Designing a nanobody against a Deinococcus L-PSP protein

The target is the putative endoribonuclease L-PSP from Deinococcus: MNSDSRTSGAQPPAGPAASARRPFSLTRKAAGLLFISGQVGLDPQTQQLVPGGFASEFAQMMTNLTGILEAHQLSLADLVSVNVYLTTPDDYTRLNELYLAAFADPLPTRTTVIVQALPLGASVEIQGTAALGGAETA

The starting nanobody, numbered sequentially rather than by an antibody scheme: QVQLQESGGGLVQAGGSLRLSCAASGTKSPIFYYGWYRQAPGKERELVAGIFSNGGTAYADSVKSRFTISRDNAKNTVYLQMNSLKPEDTAVYYCAATLPDEGPSIYWGQGTQVTVSS

Co-folded model of the target and the binder:
Amino acid sequence: MNSDSRTSGAQPPAGPAASARRPFSLTRKAAGLLFISGQVGLDPQTQQLVPGGFASEFAQMMTNLTGILEAHQLSLADLVSVNVYLTTPDDYTRLNELYLAAFADPLPTRTTVIVQALPLGASVEIQGTAALGGAETA
Amino acid sequence: QVQLQESGGGLVQAGGSLRLSCAASGTKSPIFYYGWYRQAPGKERELVAGIFSNGGTAYADSVKSRFTISRDNAKNTVYLQMNSLKPEDTAVYYCAATLPDEGPSIYWGQGTQVTVSS
Repeated sequence: MNSDSRTSGAQPPAGPAASARRPFSLTRKAAGLLFISGQVGLDPQTQQLVPGGFASEFAQMMTNLTGILEAHQLSLADLVSVNVYLTTPDDYTRLNELYLAAFADPLPTRTTVIVQALPLGASVEIQGTAALGGAETA
Repeated sequence: QVQLQESGGGLVQAGGSLRLSCAASGTKSPIFYYGWYRQAPGKERELVAGIFSNGGTAYADSVKSRFTISRDNAKNTVYLQMNSLKPEDTAVYYCAATLPDEGPSIYWGQGTQVTVSS
């Protein structure tokens, strides 16, 4: 079973009757890379952001990202580039602590941007690109 | 089907120590993340400490240097060593775990009460 292209990543919750179709792909492969749509701390069973604040959203977001990578037989170590989005600069130090806890060397490249708002009212979002044949080919 | 069972809570005087345990059962899949969370009456549930599959940890500022999270993957168990406890640490403590397998989900324990008397 392959649910990656039909199931929600960062979609707003709409309840049990919501359409499974999204206006974007969860993943796309090209040029030896896996492009992954942005992930937030959404619990896919409840279709809501997890409780517990920024840190729990980060942990769930990284779990969601890891699940997508594992469906492609990859891990966080295969990420070569990430974009991280926050809604307040106050979360930047907290982000770095959690980020370093979750990742191991070698780290992907990273851009961090403060935005007005994120889907579902999320406090953090990550978009990753992974190498399909290992990170050294980048 | 993942079940989380906390233990080790109780009543303790300020300055004392407790060790919480949380055992995960009902899965063959590796646990990516464990978190200890707490909720005091009338407050939102907040992260106390988290630990990732690579062993990396993160702590709330209010508990840094006093609390230590660790995991024993062979036993599917996460621990929270709580030292130098303060009345402000009084709360129900919940274990959470996430797995990245089919439809990644967060699972919660039922909670264990920690009461710190002054």

All structures and binding effects here are computed rather than measured, and they may be mistaken.

1. Is binding preserved, improved, or reduced following S105→D in the binder's CDR3? Prediction: Greatly reduced. The serine grazes target D43, P44, Q45 and Q60, and the aspartate grazes only P44 and Q60. A negative charge near D43 may be unwelcome, but such faint contacts hardly explain so large a loss. The starting design remains the parent, the best so far and the base for further substitutions.

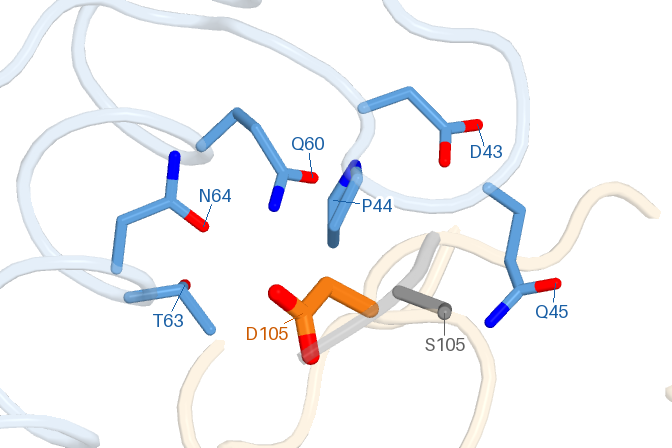
S105→D near target D43, P44, Q45 and Q60, with the old side chain gray, the new one orange and target residues blue. Dashes in these pictures mark polar contacts in a single prediction; a bond that most other predictions lack is treated as absent in the text.

2. Suppose we introduce T98→F and D101→V in CDR3. What happens to binding? Prediction: Binding increases. Binder T98 hydrogen-bonds to target T63; the phenylalanine gives up that bond but lies against A59, Q60 and T63 along a target helix. V101 brushes target E70, where the aspartate has no lasting contact, and binder N54 loses its bond to the backbone of target F103. Broader packing or the removal of an acid near E70 could each help. Both substitutions enter the parent.

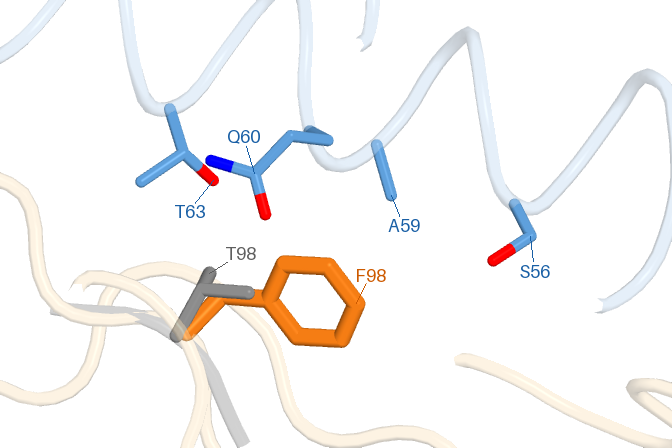
T98→F beside target S56, A59, Q60 and T63.

3. Could F52→W in CDR2 and S105→V in CDR3 strengthen binding? Prediction: No, they likely reduce it sharply. Either ring at 52 rests on target F58, A101 and A102. In this parent S105 touches target P44 and hydrogen-bonds to Q60, whereas valine meets Q45 instead; binder W108 also gains target P51. The bulkier ring or the lost bond may be responsible, and the parent stays.

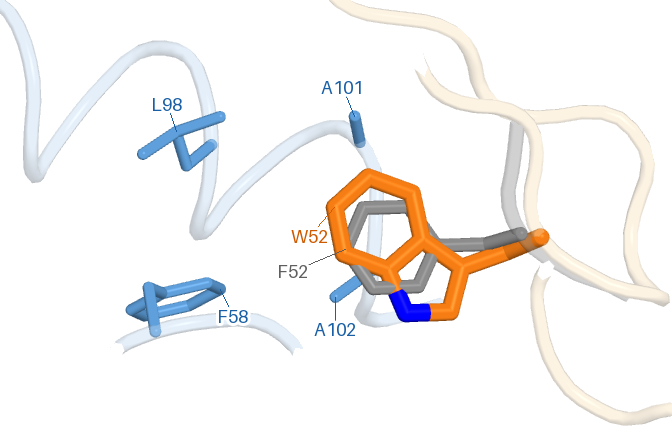
F52→W among target F58, L98, A101 and A102.

4. Is binding preserved, improved, or reduced following N54→I and G56→W in CDR2, with P104→H in CDR3? Prediction: Greatly reduced. In the parent, N54 hydrogen-bonds to the backbone of target A101 and A102, G56 skims A101, and P104 leans on target Q45. The variant cannot be placed reliably, so its contacts are unknown. Isoleucine's side chain cannot make those bonds, and tryptophan may crowd the site. None of the three is kept.

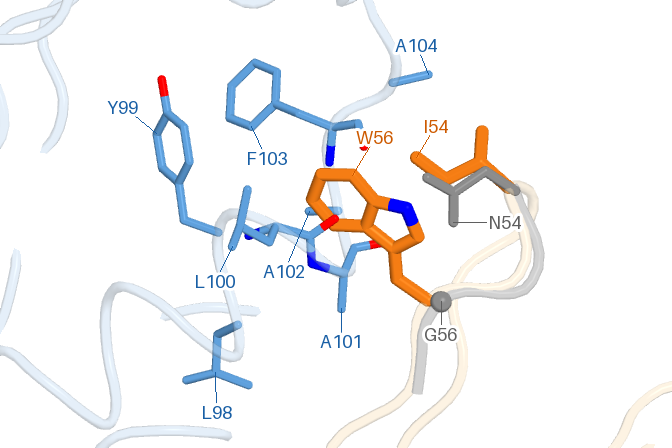
N54→I and G56→W overlaid on the parent's pose, near target A101, A102 and F103.

5. What happens to binding if we introduce G56→F in CDR2 and L99→E in CDR3? Prediction: Binding decreases steeply. The parent's G56 and L99 only graze target A101 and T63, respectively, and the variant has no dependable binding arrangement. Position 56 may need glycine's small size or backbone freedom, although the new charge at 99 could also matter. The parent is unchanged.

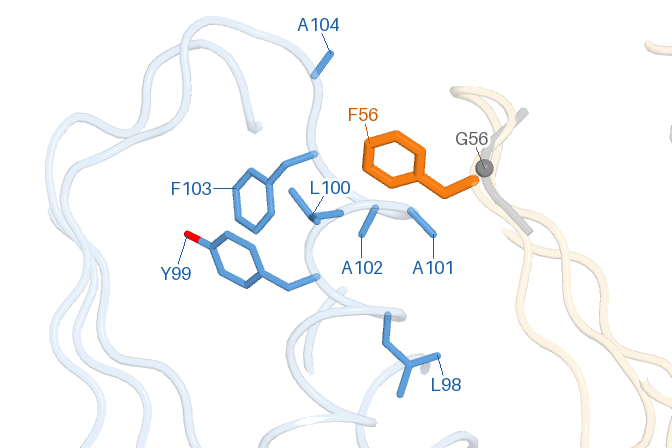
G56→F overlaid on the parent's pose, near target L98, A101 and A102.

6. Could Y33→F in CDR1 boost binding? Prediction: Yes, it likely does. Both rings sit against target A59, so the contacts alone do not explain the gain. Plausibly, a hydroxyl is costly to bury beside this small nonpolar residue. F33 is carried forward.

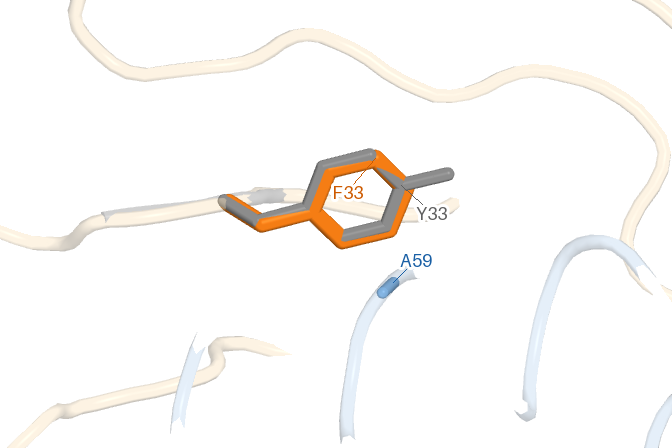
Y33→F beside target A59.

7. Is binding preserved, improved, or reduced following F32→D in CDR1, G56→S in CDR2 and P100→I in CDR3? Prediction: Greatly reduced. The parent's F32 covers target M62, T63, T66 and L76, its P100 meets T66, and its G56 skims A101. No trustworthy placement emerges for the variant. A charge against methionine and leucine is a reasonable suspect, but so is losing G56 again. We keep the parent.

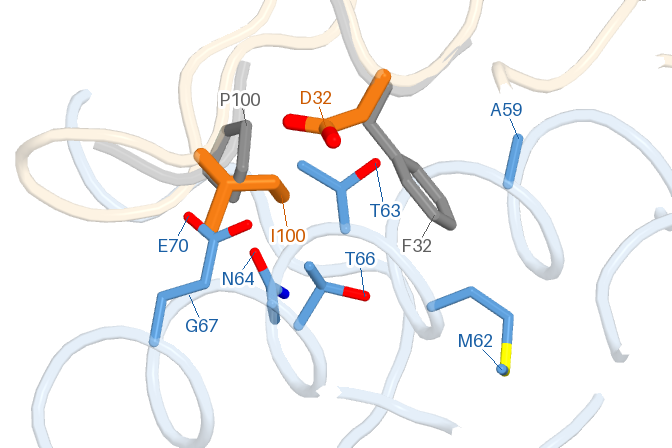
P100→I and F32→D overlaid on the parent's pose, near target M62, T63, T66 and E70.

8. Suppose we introduce N54→T and A58→Y in CDR2, with P104→G in CDR3. What happens to binding? Prediction: Binding increases. Binder A58 reaches only target L98, while tyrosine spans A55, R94 and L98. T54 keeps the hydrogen bond to the backbone of target A101 but loses the one to A102. G104 trades proline's packing on target Q45 for glancing contacts, and binder F52 gains target L98. The tyrosine's reach may help, though its share cannot be separated. All three join the parent.

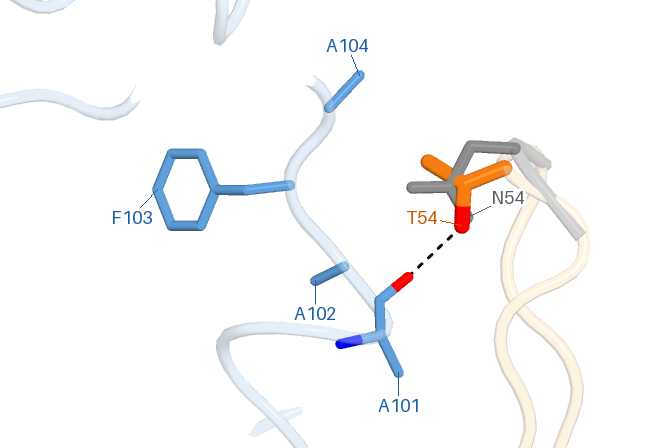
N54→T beside target A101, A102, F103 and A104.

9. Could F98→S, P100→A and G104→A, all in CDR3, boost binding? Prediction: No, binding likely stays level. S98 loses target A59, keeps T63 and hydrogen-bonds to Q60. A100 holds target T66 but loses E70, while the alanine at 104 settles against target T63 and N64. Binder F52 exchanges target L98 for A59. Gains may offset losses, so a ring at 98 appears dispensable in this combination. The parent stays.

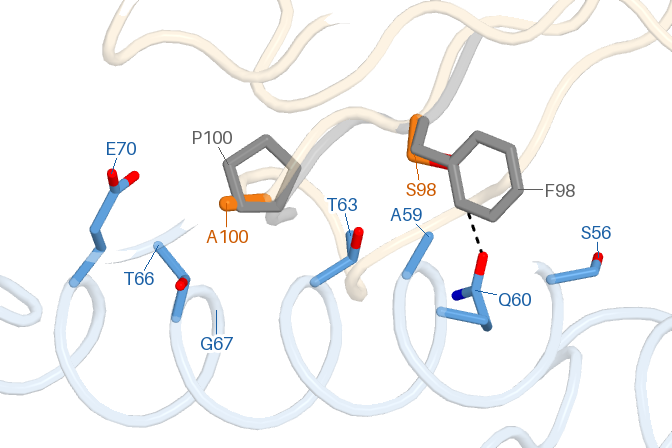
F98→S and P100→A along target A59, Q60, T63, T66 and E70.

10. Is binding preserved, improved, or reduced following Y58→W in CDR2? Prediction: Preserved. Tryptophan retains the tyrosine's contacts with target A55 and L98 but loses R94. Either aromatic ring seems adequate to cover the two nonpolar residues, and the parent keeps Y58.

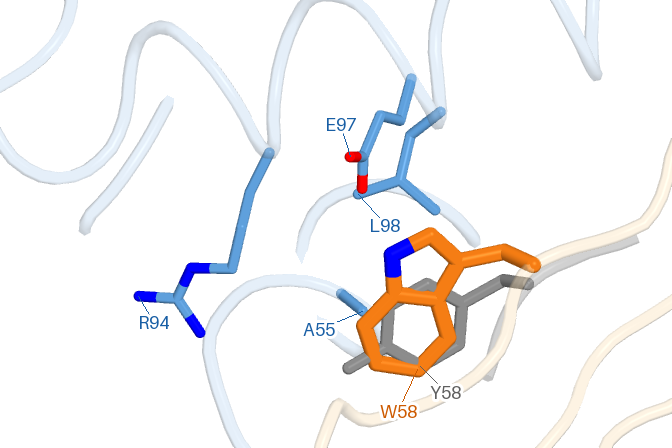
Y58→W among target A55, R94, E97 and L98.

11. What happens to binding with F32→L in CDR1, plus L99→S and I106→Y in CDR3? Prediction: Binding decreases. L32 still meets target M62 and T63 but no longer reaches L76. Position 99 grazes T63 either way. Y106 keeps target D43 and adds V50 but loses the backbone hydrogen bond to Q45, and binder P100 gains target T63. The shorter reach at 32 or the lost bond could explain the drop. These substitutions are set aside.

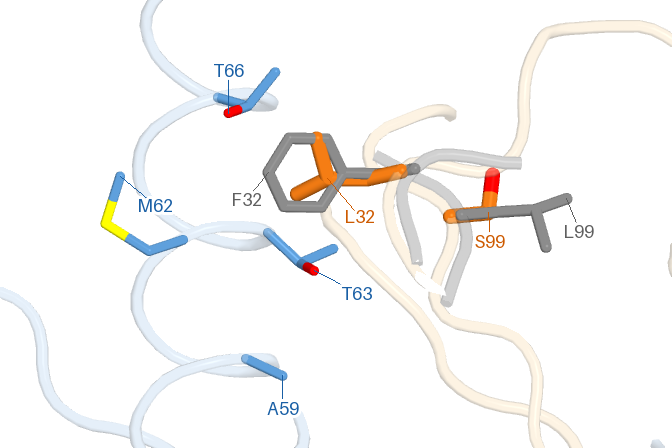
F32→L and L99→S near target A59, M62, T63 and T66, with the parent overlaid on the variant's pose.

12. Could L99→S alone boost binding? Prediction: No, binding likely stays level. Both side chains at this CDR3 position scarcely reach target T63. This suggests that the loss in design 11 comes from F32→L, I106→Y or both. The parent keeps L99.

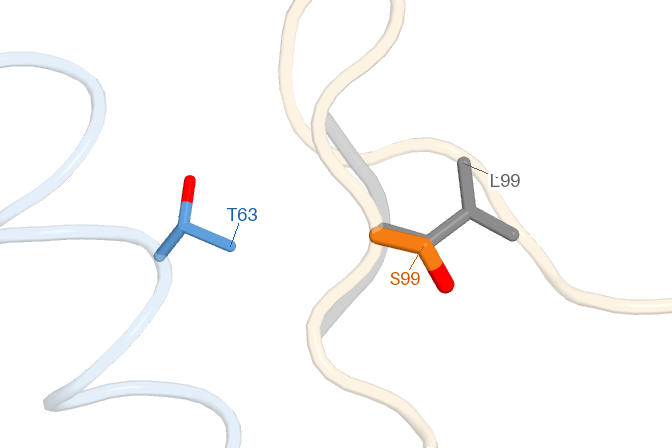
L99→S beside target T63.

13. Is binding preserved, improved, or reduced following F98→L and G104→A in CDR3? Prediction: Preserved. Leucine covers target A59, Q60 and T63 as phenylalanine does, which may be why it serves about as well. The alanine, like the glycine, makes only marginal contact. Binder S105 gains a hydrogen bond to target D43 and packing against Q45, without a net benefit. Neither substitution is adopted.

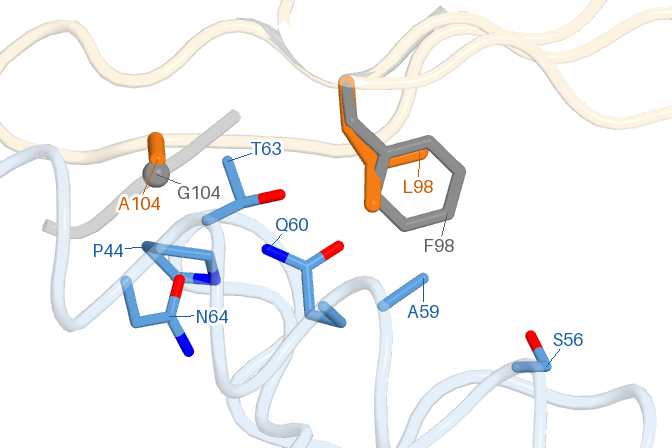
F98→L and G104→A near target P44, A59, Q60, T63 and N64.

14. Suppose we introduce I106→S and Y107→H in CDR3. What happens to binding? Prediction: Binding stays put. I106 rests on target D43 and bonds through its backbone to Q45; serine instead hydrogen-bonds to D43, perhaps an even trade. H107 loses the tyrosine's faint touch on Q45, and binder F52 gains target A59. The parent is retained.

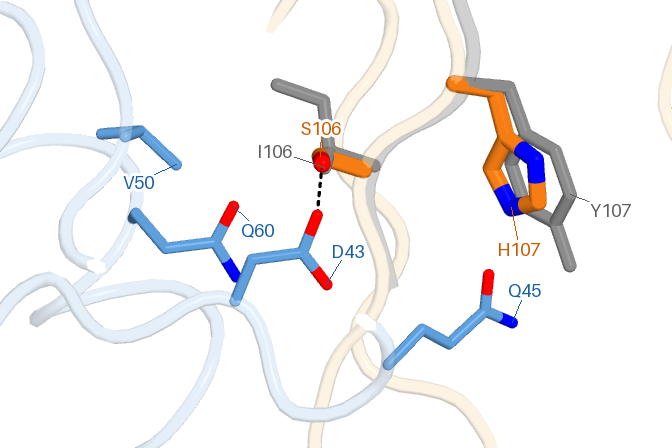
I106→S and Y107→H near target D43, Q45, V50 and Q60.

15. Could Y107→G in CDR3 strengthen binding? Prediction: No, binding likely stays level. Tyrosine only brushes target Q45, and glycine makes no persistent contact, while binder I106 gains target Q60. The side chain at 107 appears to add little to the interface. The parent keeps Y107.

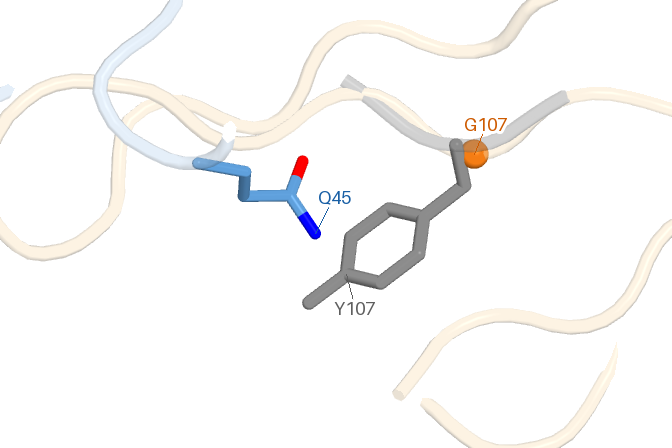
Y107→G beside target Q45.

16. Is binding preserved, improved, or reduced following F52→M in CDR2? Prediction: Reduced. Methionine keeps target F58, A101 and A102 but loses L98. Design 9 loses that contact too without a net cost, so the better explanation may be that a rigid phenyl ring fits this nonpolar patch more snugly than a flexible chain. F52 stays.

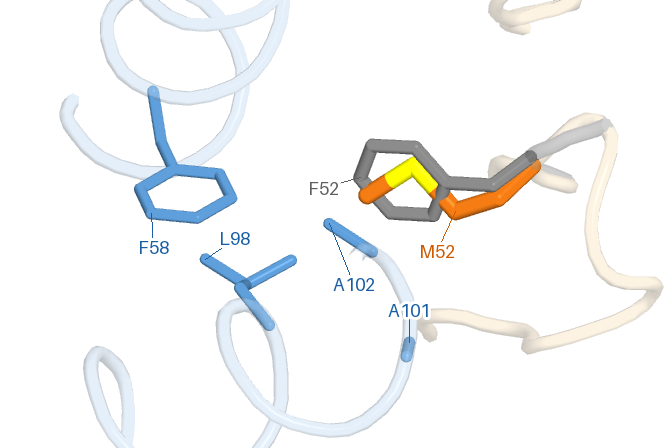
F52→M among target F58, L98, A101 and A102.

The best overall is design 8, which carries Y33→F, N54→T, A58→Y, T98→F, D101→V and P104→G and is predicted to bind far better than the start: QVQLQESGGGLVQAGGSLRLSCAASGTKSPIFFYGWYRQAPGKERELVAGIFSTGGTYYADSVKSRFTISRDNAKNTVYLQMNSLKPEDTAVYYCAAFLPVEGGSIYWGQGTQVTVSS

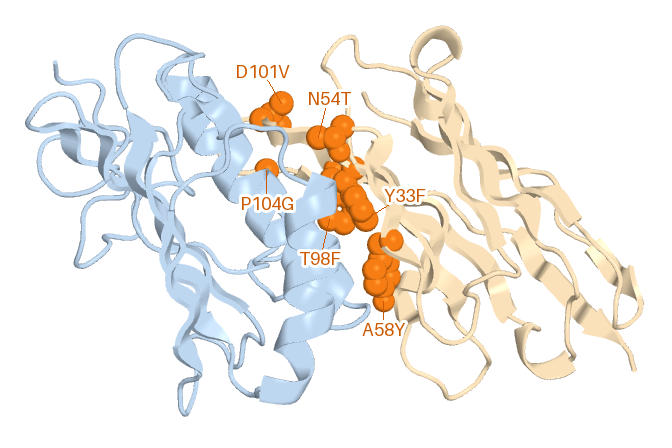
The final complex, with the target pale blue, the binder pale orange and side chains that differ from the start as orange spheres.

What, then, does this target want from a binder? The predictions favor nonpolar coverage of its helices: binder F32 on target M62, T63 and L76, binder F33 on target A59, and binder F52 on target F58, L98, A101 and A102. Tyrosine or tryptophan suits binder position 58. Phenylalanine or leucine suits 98, where serine is also tolerated alongside other substitutions.

Around this core, the predictions favor a small hydrogen-bonding side chain at 54, facing the backbone of target A101. The modelled framework adds salt bridges from D61 and K64 to target R94 and E97, and contacts from Y37 and L47 around target G52 and S56, though no design varies these positions. Binder positions 99 and 107 tolerate smaller residues.

The predictions argue against methionine at 52, tyrosine at 33 and aspartate at 105. With less certainty, because these changes only appear in combination, they also argue against tryptophan at 52, isoleucine at 54, a smaller or charged residue at 32, and replacing G56.